# Side-chain replacements in a minibinder for a nucleotidyltransferase family protein

The target, a nucleotidyltransferase family protein from a Gammaproteobacteria bacterium: MDFVEVSSTLLQDFSKEGVHYAVIGGFALGFWGVTRATADMDFLLLLEDAENAEGILTRYGYTADYKTENVARFQSPNSKFGSIDIIYAFRDVSRNMLKRSVTVEFGEDLFVRTLVPEDIIGLKVQAITNDNSRFNQDFADIQALLAVKSEAGNAIDWEVLGEYFELFKRGDLLQELKATYVTNQ

The starting 94-residue minibinder: NEFDEKMRELAELLREVRALMREAREQGIKIPEELIERVEEIKKEIEELQKIGPEDRDEEDREQVRRLIMLLDLAILFLLILFVKAMSRRRREQ

The two are predicted to dock like this:
């Protein structure tokens, strides 16, 4: 996938036509300065905008190869556009992630919607609770995202983070993270 | 009343989560054990809330209902991520 090409065409069309979306996953980390190699682009996208968004995708040669009412995967024969995963936002949790989402600039004159650090962290909590070979990497990503927000002078929303960690009963990890910032704030 | 409406919503969400978990298993998609255990705990918490009579309900019970709805919303979101990522992996490997 050519991220610059996709962002300057497809994502610009999403914005122009009022599609409510946010880039998630590995590319979202990159927007906050947490560099990871990634090949796939993932979206959180408002369910009410699904027909419009899918119409736009069709203009770029995308066809669905897996689709339910709540998720879809699209692929294009054009190698610059590649594969796209979409999770439709239809419950309060994911709709609120979209409401909190922000526009970020990357490169010159490219603007993309992505999640705030707390919500990107929320999507990663599952990975750190699996106690797998990726735990150290995923925990480091979480710490880096918090550092970005702290260095910008922005308050960390510990209540939102608490909600995410509660689902997996990892309040212990949240308290460890908080200890770093309570003494240094 | 509003509490009874929220309790019906909670029961419906639990059914949706359990249906998604069943479908994931049928498709060979691994669900993290922590999520499975947490959903079972939430089920038990819902059952305890259902035992509380209208005269005995308080603000802590209402807050618990709202928290459980949020947790089940999150569970749905994570299950959907598992589905779409499992399908993406299978395509790349095959």

The binder's third helix lay across the site. Toward one end were the target's helical residues Val93, Met97, Leu123, Leu167 and Phe168, a hydrophobic patch bordered by Arg91 and Glu166. Toward the other were its strands, carrying Val71 and Ile87 alongside the charged Asp42, Asp65, Arg73 and Asp85.

All structures and binding outcomes here came from a prediction model, and none was measured experimentally. Each design was made from, and compared with, the baseline, meaning the best design up to that point. Residues belong to the binder unless marked as the target's.

## Leucine 71 to lysine, aspartate 73 to serine

This pair was predicted to weaken binding greatly. Lys71 formed a salt bridge with target Glu166 but gave up leucine's packing against target Leu167. Ser73 still touched target Arg91 and Val93, without aspartate's salt bridge to the arginine. Either loss could have been responsible.

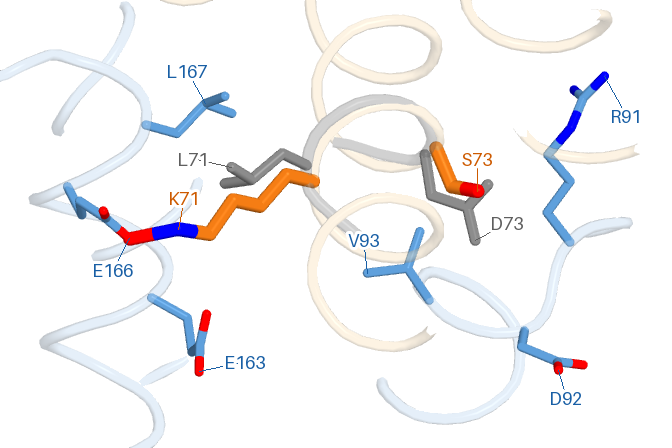
Leucine 71 to lysine and aspartate 73 to serine near target Arg91, Glu166 and Leu167, with old side chains gray, new ones orange and target residues blue. These views use one predicted model apiece and draw its polar contacts as dashes; only those that persist from model to model count as bonds in the text.

## Glutamate 9 to asparagine, leucine 77 to alanine

The design was a large predicted loss. Glu9 had paired with target Arg91, and Leu77 had rested on target Met97 and Leu123. Neither new residue made steady contact. Alanine's single methyl group probably left that hydrophobic space underfilled, although the two effects were not separated.

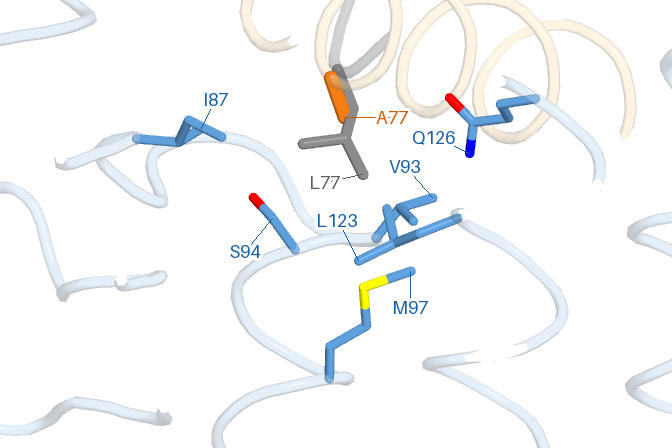
Leucine 77 to alanine near target Met97 and Leu123.

## Arginine 67 to lysine, methionine 70 to lysine

These replacements were predicted to be harmless, and the baseline stood. Lys67 preserved arginine's salt bridge to target Glu166, while Lys70 turned methionine's packing on target Glu163 into another salt bridge. Positive charge suited this acidic edge without improving on what was there.

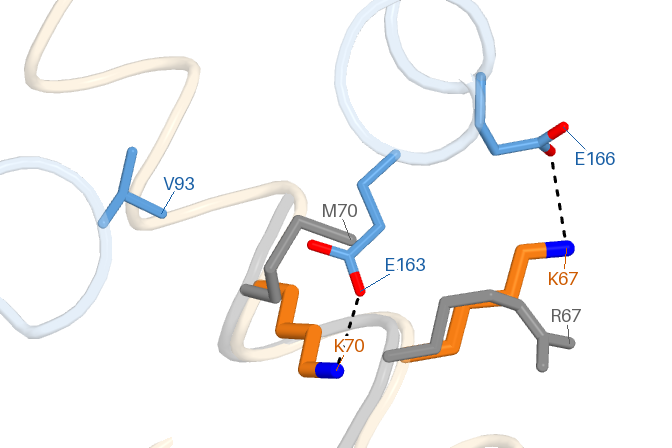
Arginine 67 and methionine 70, each to lysine, near target Glu163 and Glu166.

## Proline 32 to arginine, phenylalanine 78 to tyrosine

Predicted binding hardly moved, so neither replacement was kept. Where proline had packed on target Gln126, Arg32 hydrogen-bonded to its backbone and to target Asn130. Tyr78 bonded to the backbone of target Gly122 but lost contact with target Leu123. New hydrogen bonds often add little, because they replace bonds to water.

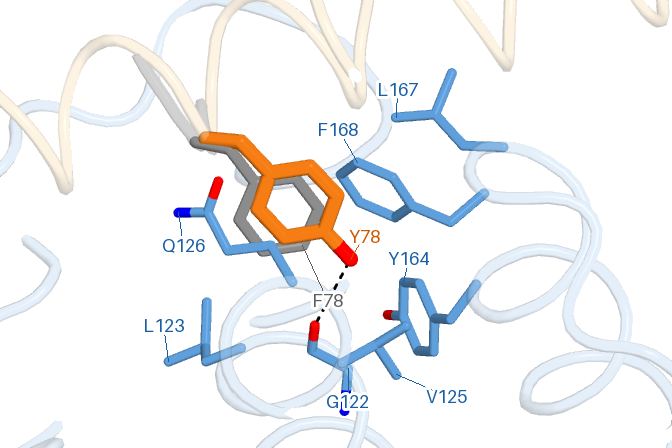
Phenylalanine 78 to tyrosine near target Gly122, Leu123 and Gln126.

## Isoleucine 81 to methionine, methionine 87 to phenylalanine

This design was expected neither to help nor to hurt, and was set aside. Both residues widened their reach: Met81 added target Leu123 to target Ile87, and Phe87 added target Arg73 to target Tyr66. Meanwhile Arg38 lost its salt bridge to target Glu166, perhaps offsetting the extra packing.

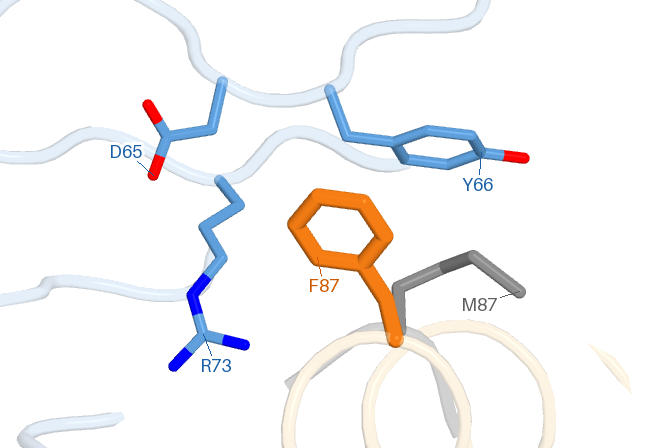
Methionine 87 to phenylalanine near target Tyr66 and Arg73.

## Arginine 67 to histidine, aspartate 73 to glutamine

The prediction was again neutral, leaving the baseline unchanged. His67 held target Glu166 by a hydrogen bond in place of a salt bridge. Gln73 gave up the salt bridge to target Arg91 but bonded to the backbone of target Asp92 and Val93. Serine had made no such bonds, suggesting that they could substitute for charge pairing.

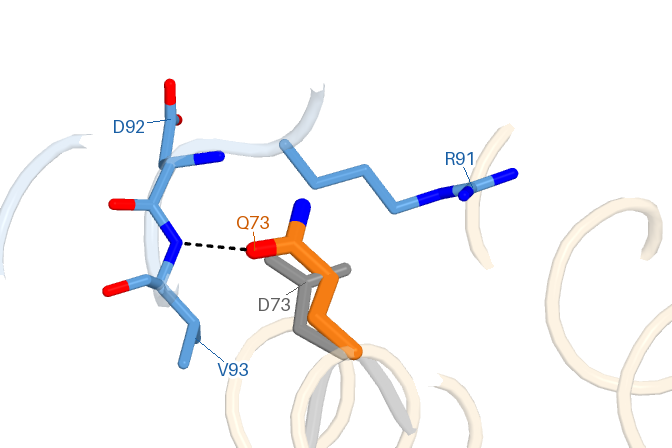
Aspartate 73 to glutamine near target Arg91, Asp92 and Val93.

## Glutamate 41 to leucine, valine 84 to isoleucine

Together these were predicted to strengthen binding, and both entered the baseline. Leu41 abandoned glutamate's salt bridge to target Lys169 and made no steady contact. Ile84, one carbon larger than valine, kept target Val71, Asp85 and Ile87 and also reached target Tyr66, Ala72 and Arg73.

The binder shifted too, bringing Glu34 and Arg38 to target Asn130 and taking Leu35 off target Leu167 and Phe168. Fuller packing on the strands was a plausible cause of the gain, though this design alone could not establish it.

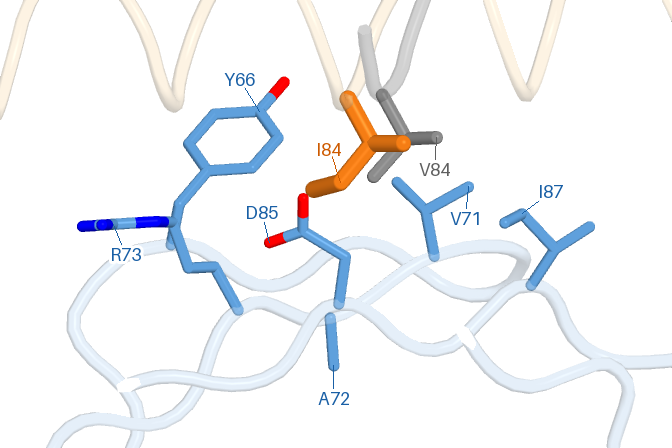
Valine 84 to isoleucine near target Tyr66, Val71, Ala72, Arg73, Asp85 and Ile87.

## Lysine 85 to asparagine, methionine 87 to isoleucine

The pair was predicted to be harmless but was not carried forward. Asn85 lost lysine's salt bridges to target Asp42 and Asp85, while Ile87 packed on target Tyr66 as methionine had. The binder moved again, and Gln27 bonded to that tyrosine. The salt bridges seemed dispensable, or else the movement compensated.

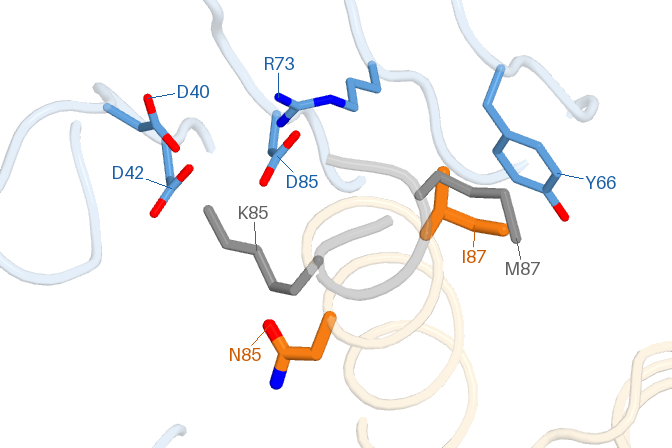
Lysine 85 to asparagine and methionine 87 to isoleucine near target Asp42, Tyr66 and Asp85.

## Leucine 74 to isoleucine, phenylalanine 83 to asparagine

These replacements were expected to hurt, and were dropped. Leu74 had touched target Val93 and Phe168, with a backbone hydrogen bond to target Gln126. Ile74 retained only the valine contact and met target Glu163, Tyr164 and Leu167. Asn83 bonded to target Tyr66, which phenylalanine had only grazed. The binder shifted, and Glu34 and Arg38 left target Asn130. Isoleucine's branch near the backbone may have fitted poorly, but asparagine could also have contributed.

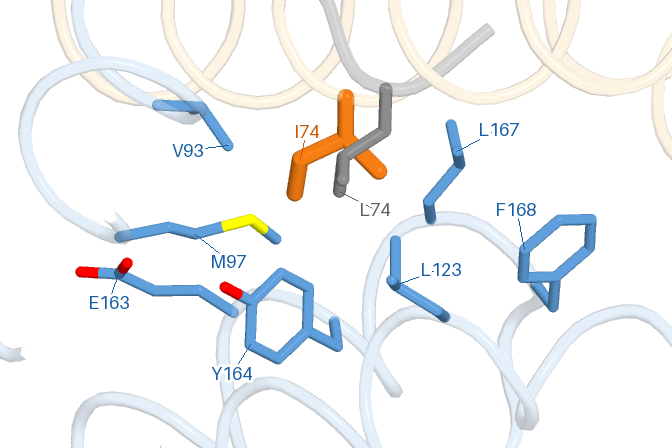
Leucine 74 to isoleucine near target Val93, Tyr164, Leu167 and Phe168.

## Leucine 77 to arginine, arginine 92 to methionine

The result was a predicted loss. Arg77 still touched target Leu123 but not target Met97, and it brought a charge into hydrophobic surroundings, which was probably costly. Met92 made no steady contact, removing both an attraction to target Asp40 and a likely repulsion from target Arg73.

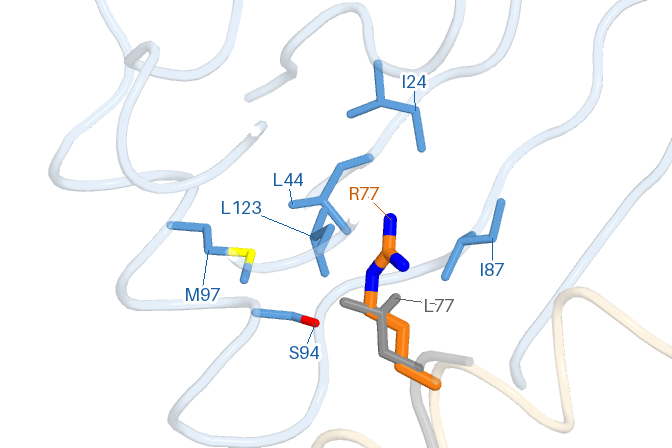
Leucine 77 to arginine near target Met97 and Leu123.

## Arginine 67 to lysine, isoleucine 84 to valine

This design was predicted to weaken binding, so isoleucine stayed. Lys67 kept arginine's packing on target Leu167 and gained a salt bridge to target Glu166. Val84 touched only target Asp85, losing isoleucine's broad hold on the strands. Since Lys67 had been tolerated in an earlier pair, the evidence pointed toward position 84.

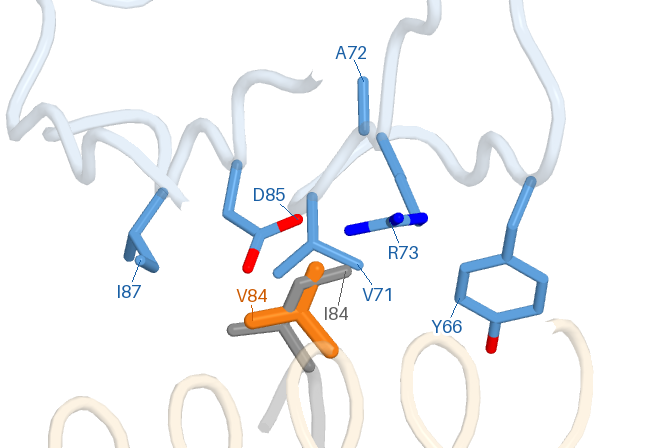
Isoleucine 84 to valine near target Val71, Asp85 and Ile87.

## Leucine 74 to glutamine, leucine 77 to aspartate

A large predicted loss followed. The model could not place this binder with confidence, so no new contacts could be read. The leucines had covered target Val93, Phe168, Met97 and Leu123. Burying an amide and a carboxylate there would presumably have stripped them of water with little in return.

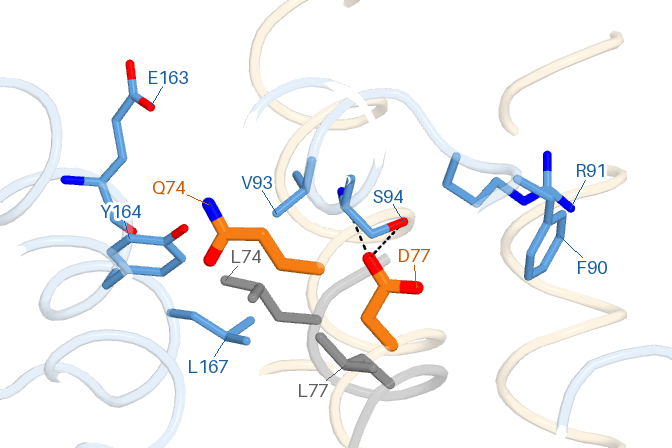
Leucine 74 to glutamine and leucine 77 to aspartate near target Val93, Tyr164 and Leu167.

## Leucine 20 to tyrosine, phenylalanine 78 to tyrosine

The two tyrosines were expected to help, and both joined the baseline. Leu20 had lacked a steady partner, whereas Tyr20 reached from the first helix to hydrogen-bond with target Asn70. Tyr78 kept phenylalanine's packing on target Gln126 and Asn130 but lost target Ala127. The new bond made Tyr20 the likelier contributor, although it was never tried alone.

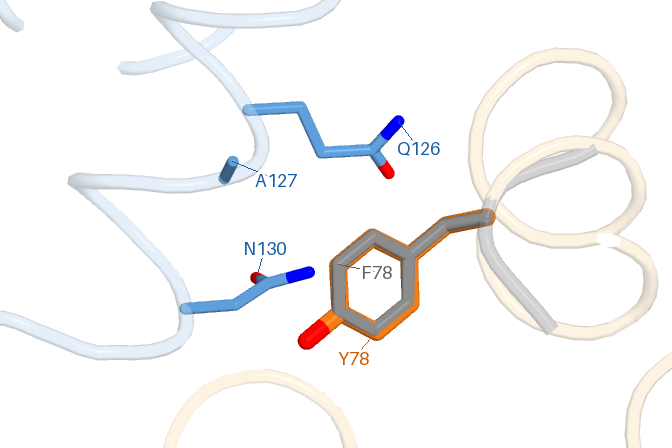
Phenylalanine 78 to tyrosine near target Gln126, Ala127 and Asn130.

## Isoleucine 69 to glutamate, tyrosine 78 to asparagine

Predicted binding stayed level, and the baseline was retained. Ile69 had only brushed target Arg91, and Glu69 sat near the like charge of target Asp92 at no evident cost. Asn78 still touched target Gln126 and exchanged packing on target Asn130 for a hydrogen bond. This polar edge apparently did not require a ring.

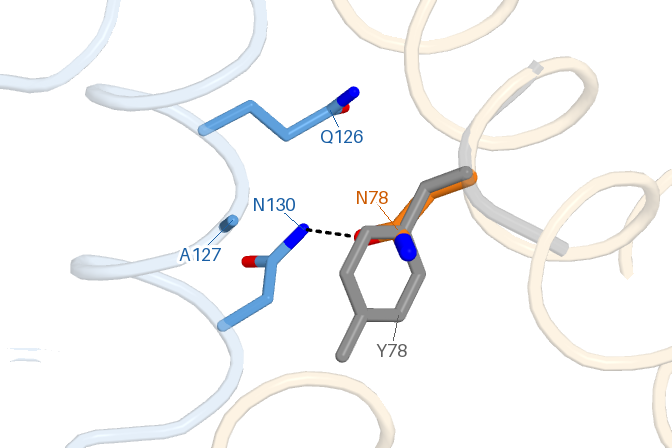
Tyrosine 78 to asparagine near target Gln126 and Asn130.

## Tyrosine 78 to serine, arginine 91 to tyrosine

Predicted to be harmless, these replacements were not adopted. Ser78 lost the ring's packing but bonded to target Asn130. Tyr91 gave up the salt bridge to target Asp65, yet kept the packing and the bond to that residue's backbone, and added target Tyr66 and Arg73. Reach may have mattered more than charge at this position.

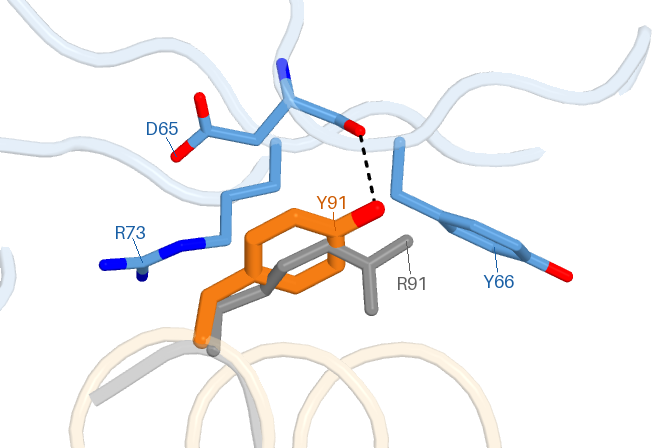
Arginine 91 to tyrosine near target Asp65, Tyr66 and Arg73.

## Arginine 38 to phenylalanine, arginine 91 to asparagine

This combination was expected to hurt badly. Arg38 had bonded to target Asn130 and packed on target Phe168, whereas Phe38 found no steady partner. Asn91, shorter than arginine or tyrosine, only skimmed target Asp65 and Arg73. The backbone bond from Leu74 to target Gln126 also disappeared. Both ends of the interface loosened, so neither replacement could be singled out.

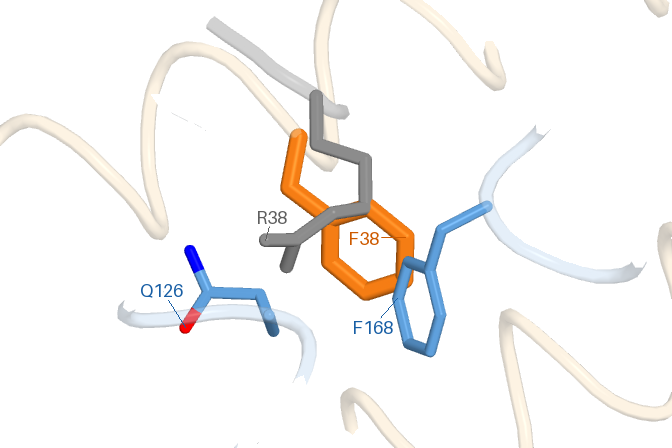
Arginine 38 to phenylalanine near target Gln126 and Phe168, with the old binder laid onto the new pose.

## Glutamate 34 to glycine, leucine 77 to valine

No appreciable change in binding was predicted, and the baseline held. Gly34 traded packing on target Thr129 and Asn130 for a backbone-to-backbone bond with the latter. Val77 made only glancing contact with target Ser94 and Leu123. The contacts did not readily explain this tolerance, though valine was more hydrophobic than the alanine, arginine and aspartate tried there.

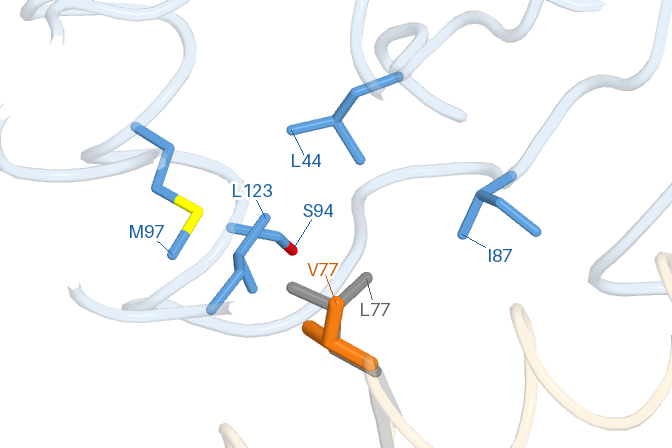
Leucine 77 to valine near target Ser94, Met97 and Leu123.

## Proline 32 to leucine, aspartate 73 to phenylalanine

The pair was predicted to be very harmful. Leu32 touched target Asp131 where proline had touched target Asn130. Phe73 packed on target Arg91 and Val93 but lost aspartate's salt bridge and its bonds to the backbone of target Asp92 and Val93. Leaving those backbone groups without a partner would fit the serine and glutamine results, although Leu32 may have shared the cost.

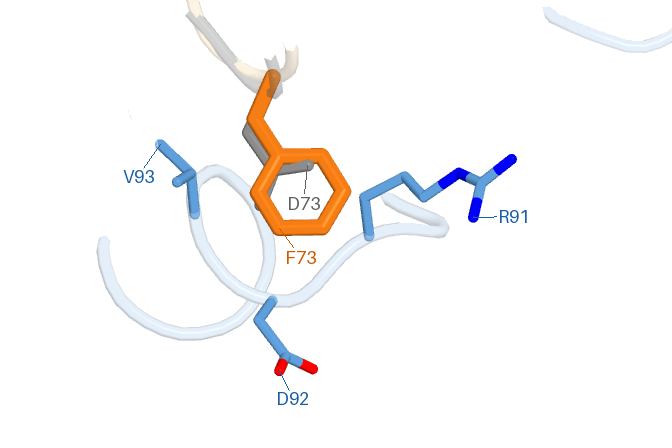
Aspartate 73 to phenylalanine near target Arg91, Asp92 and Val93.

## What this target wants from a binder

The best design overall carried leucine 20 to tyrosine, glutamate 41 to leucine, phenylalanine 78 to tyrosine and valine 84 to isoleucine. It was predicted to bind better than the start, with a confidently modelled interface.

Its sequence: NEFDEKMRELAELLREVRAYMREAREQGIKIPEELIERVELIKKEIEELQKIGPEDRDEEDREQVRRLIMLLDLAILYLLILFIKAMSRRRREQ

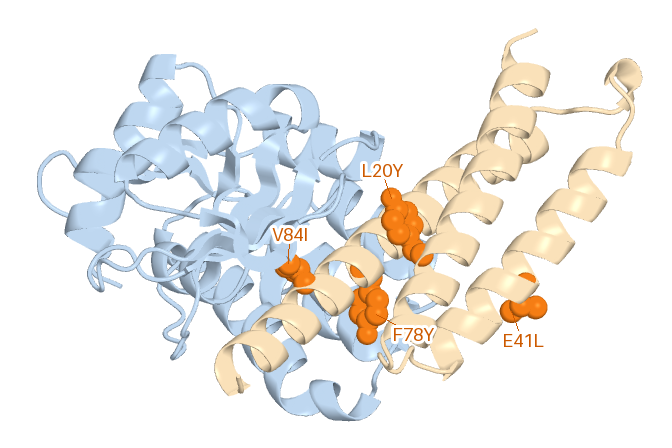
The final complex, with the target pale blue, the binder pale orange and side chains that differ from the start as orange spheres.

The predictions favored a hydrophobic face along the third helix: leucines at 71 and 74 against the patch around target Val93, Leu167 and Phe168, and leucine or valine at 77 near target Leu123. Isoleucine was preferred to valine at 84, on the strands beside Leu80 and Ile81, the best-supported single preference.

Around that face, they favored aspartate or glutamine at 73, able to bond to the backbone of target Asp92 and Val93, and a large residue such as arginine or tyrosine at 91, reaching target Asp65. Tyr20 facing target Asn70 and Arg38 facing target Asn130 also appeared worth keeping. Positions 67, 70, 78, 85 and 87 were more forgiving.

The predictions argued against charge at 71, polar residues at 74, charge or alanine at 77, and serine or phenylalanine at 73. Because replacements always came in pairs, each of these preferences remained an inference.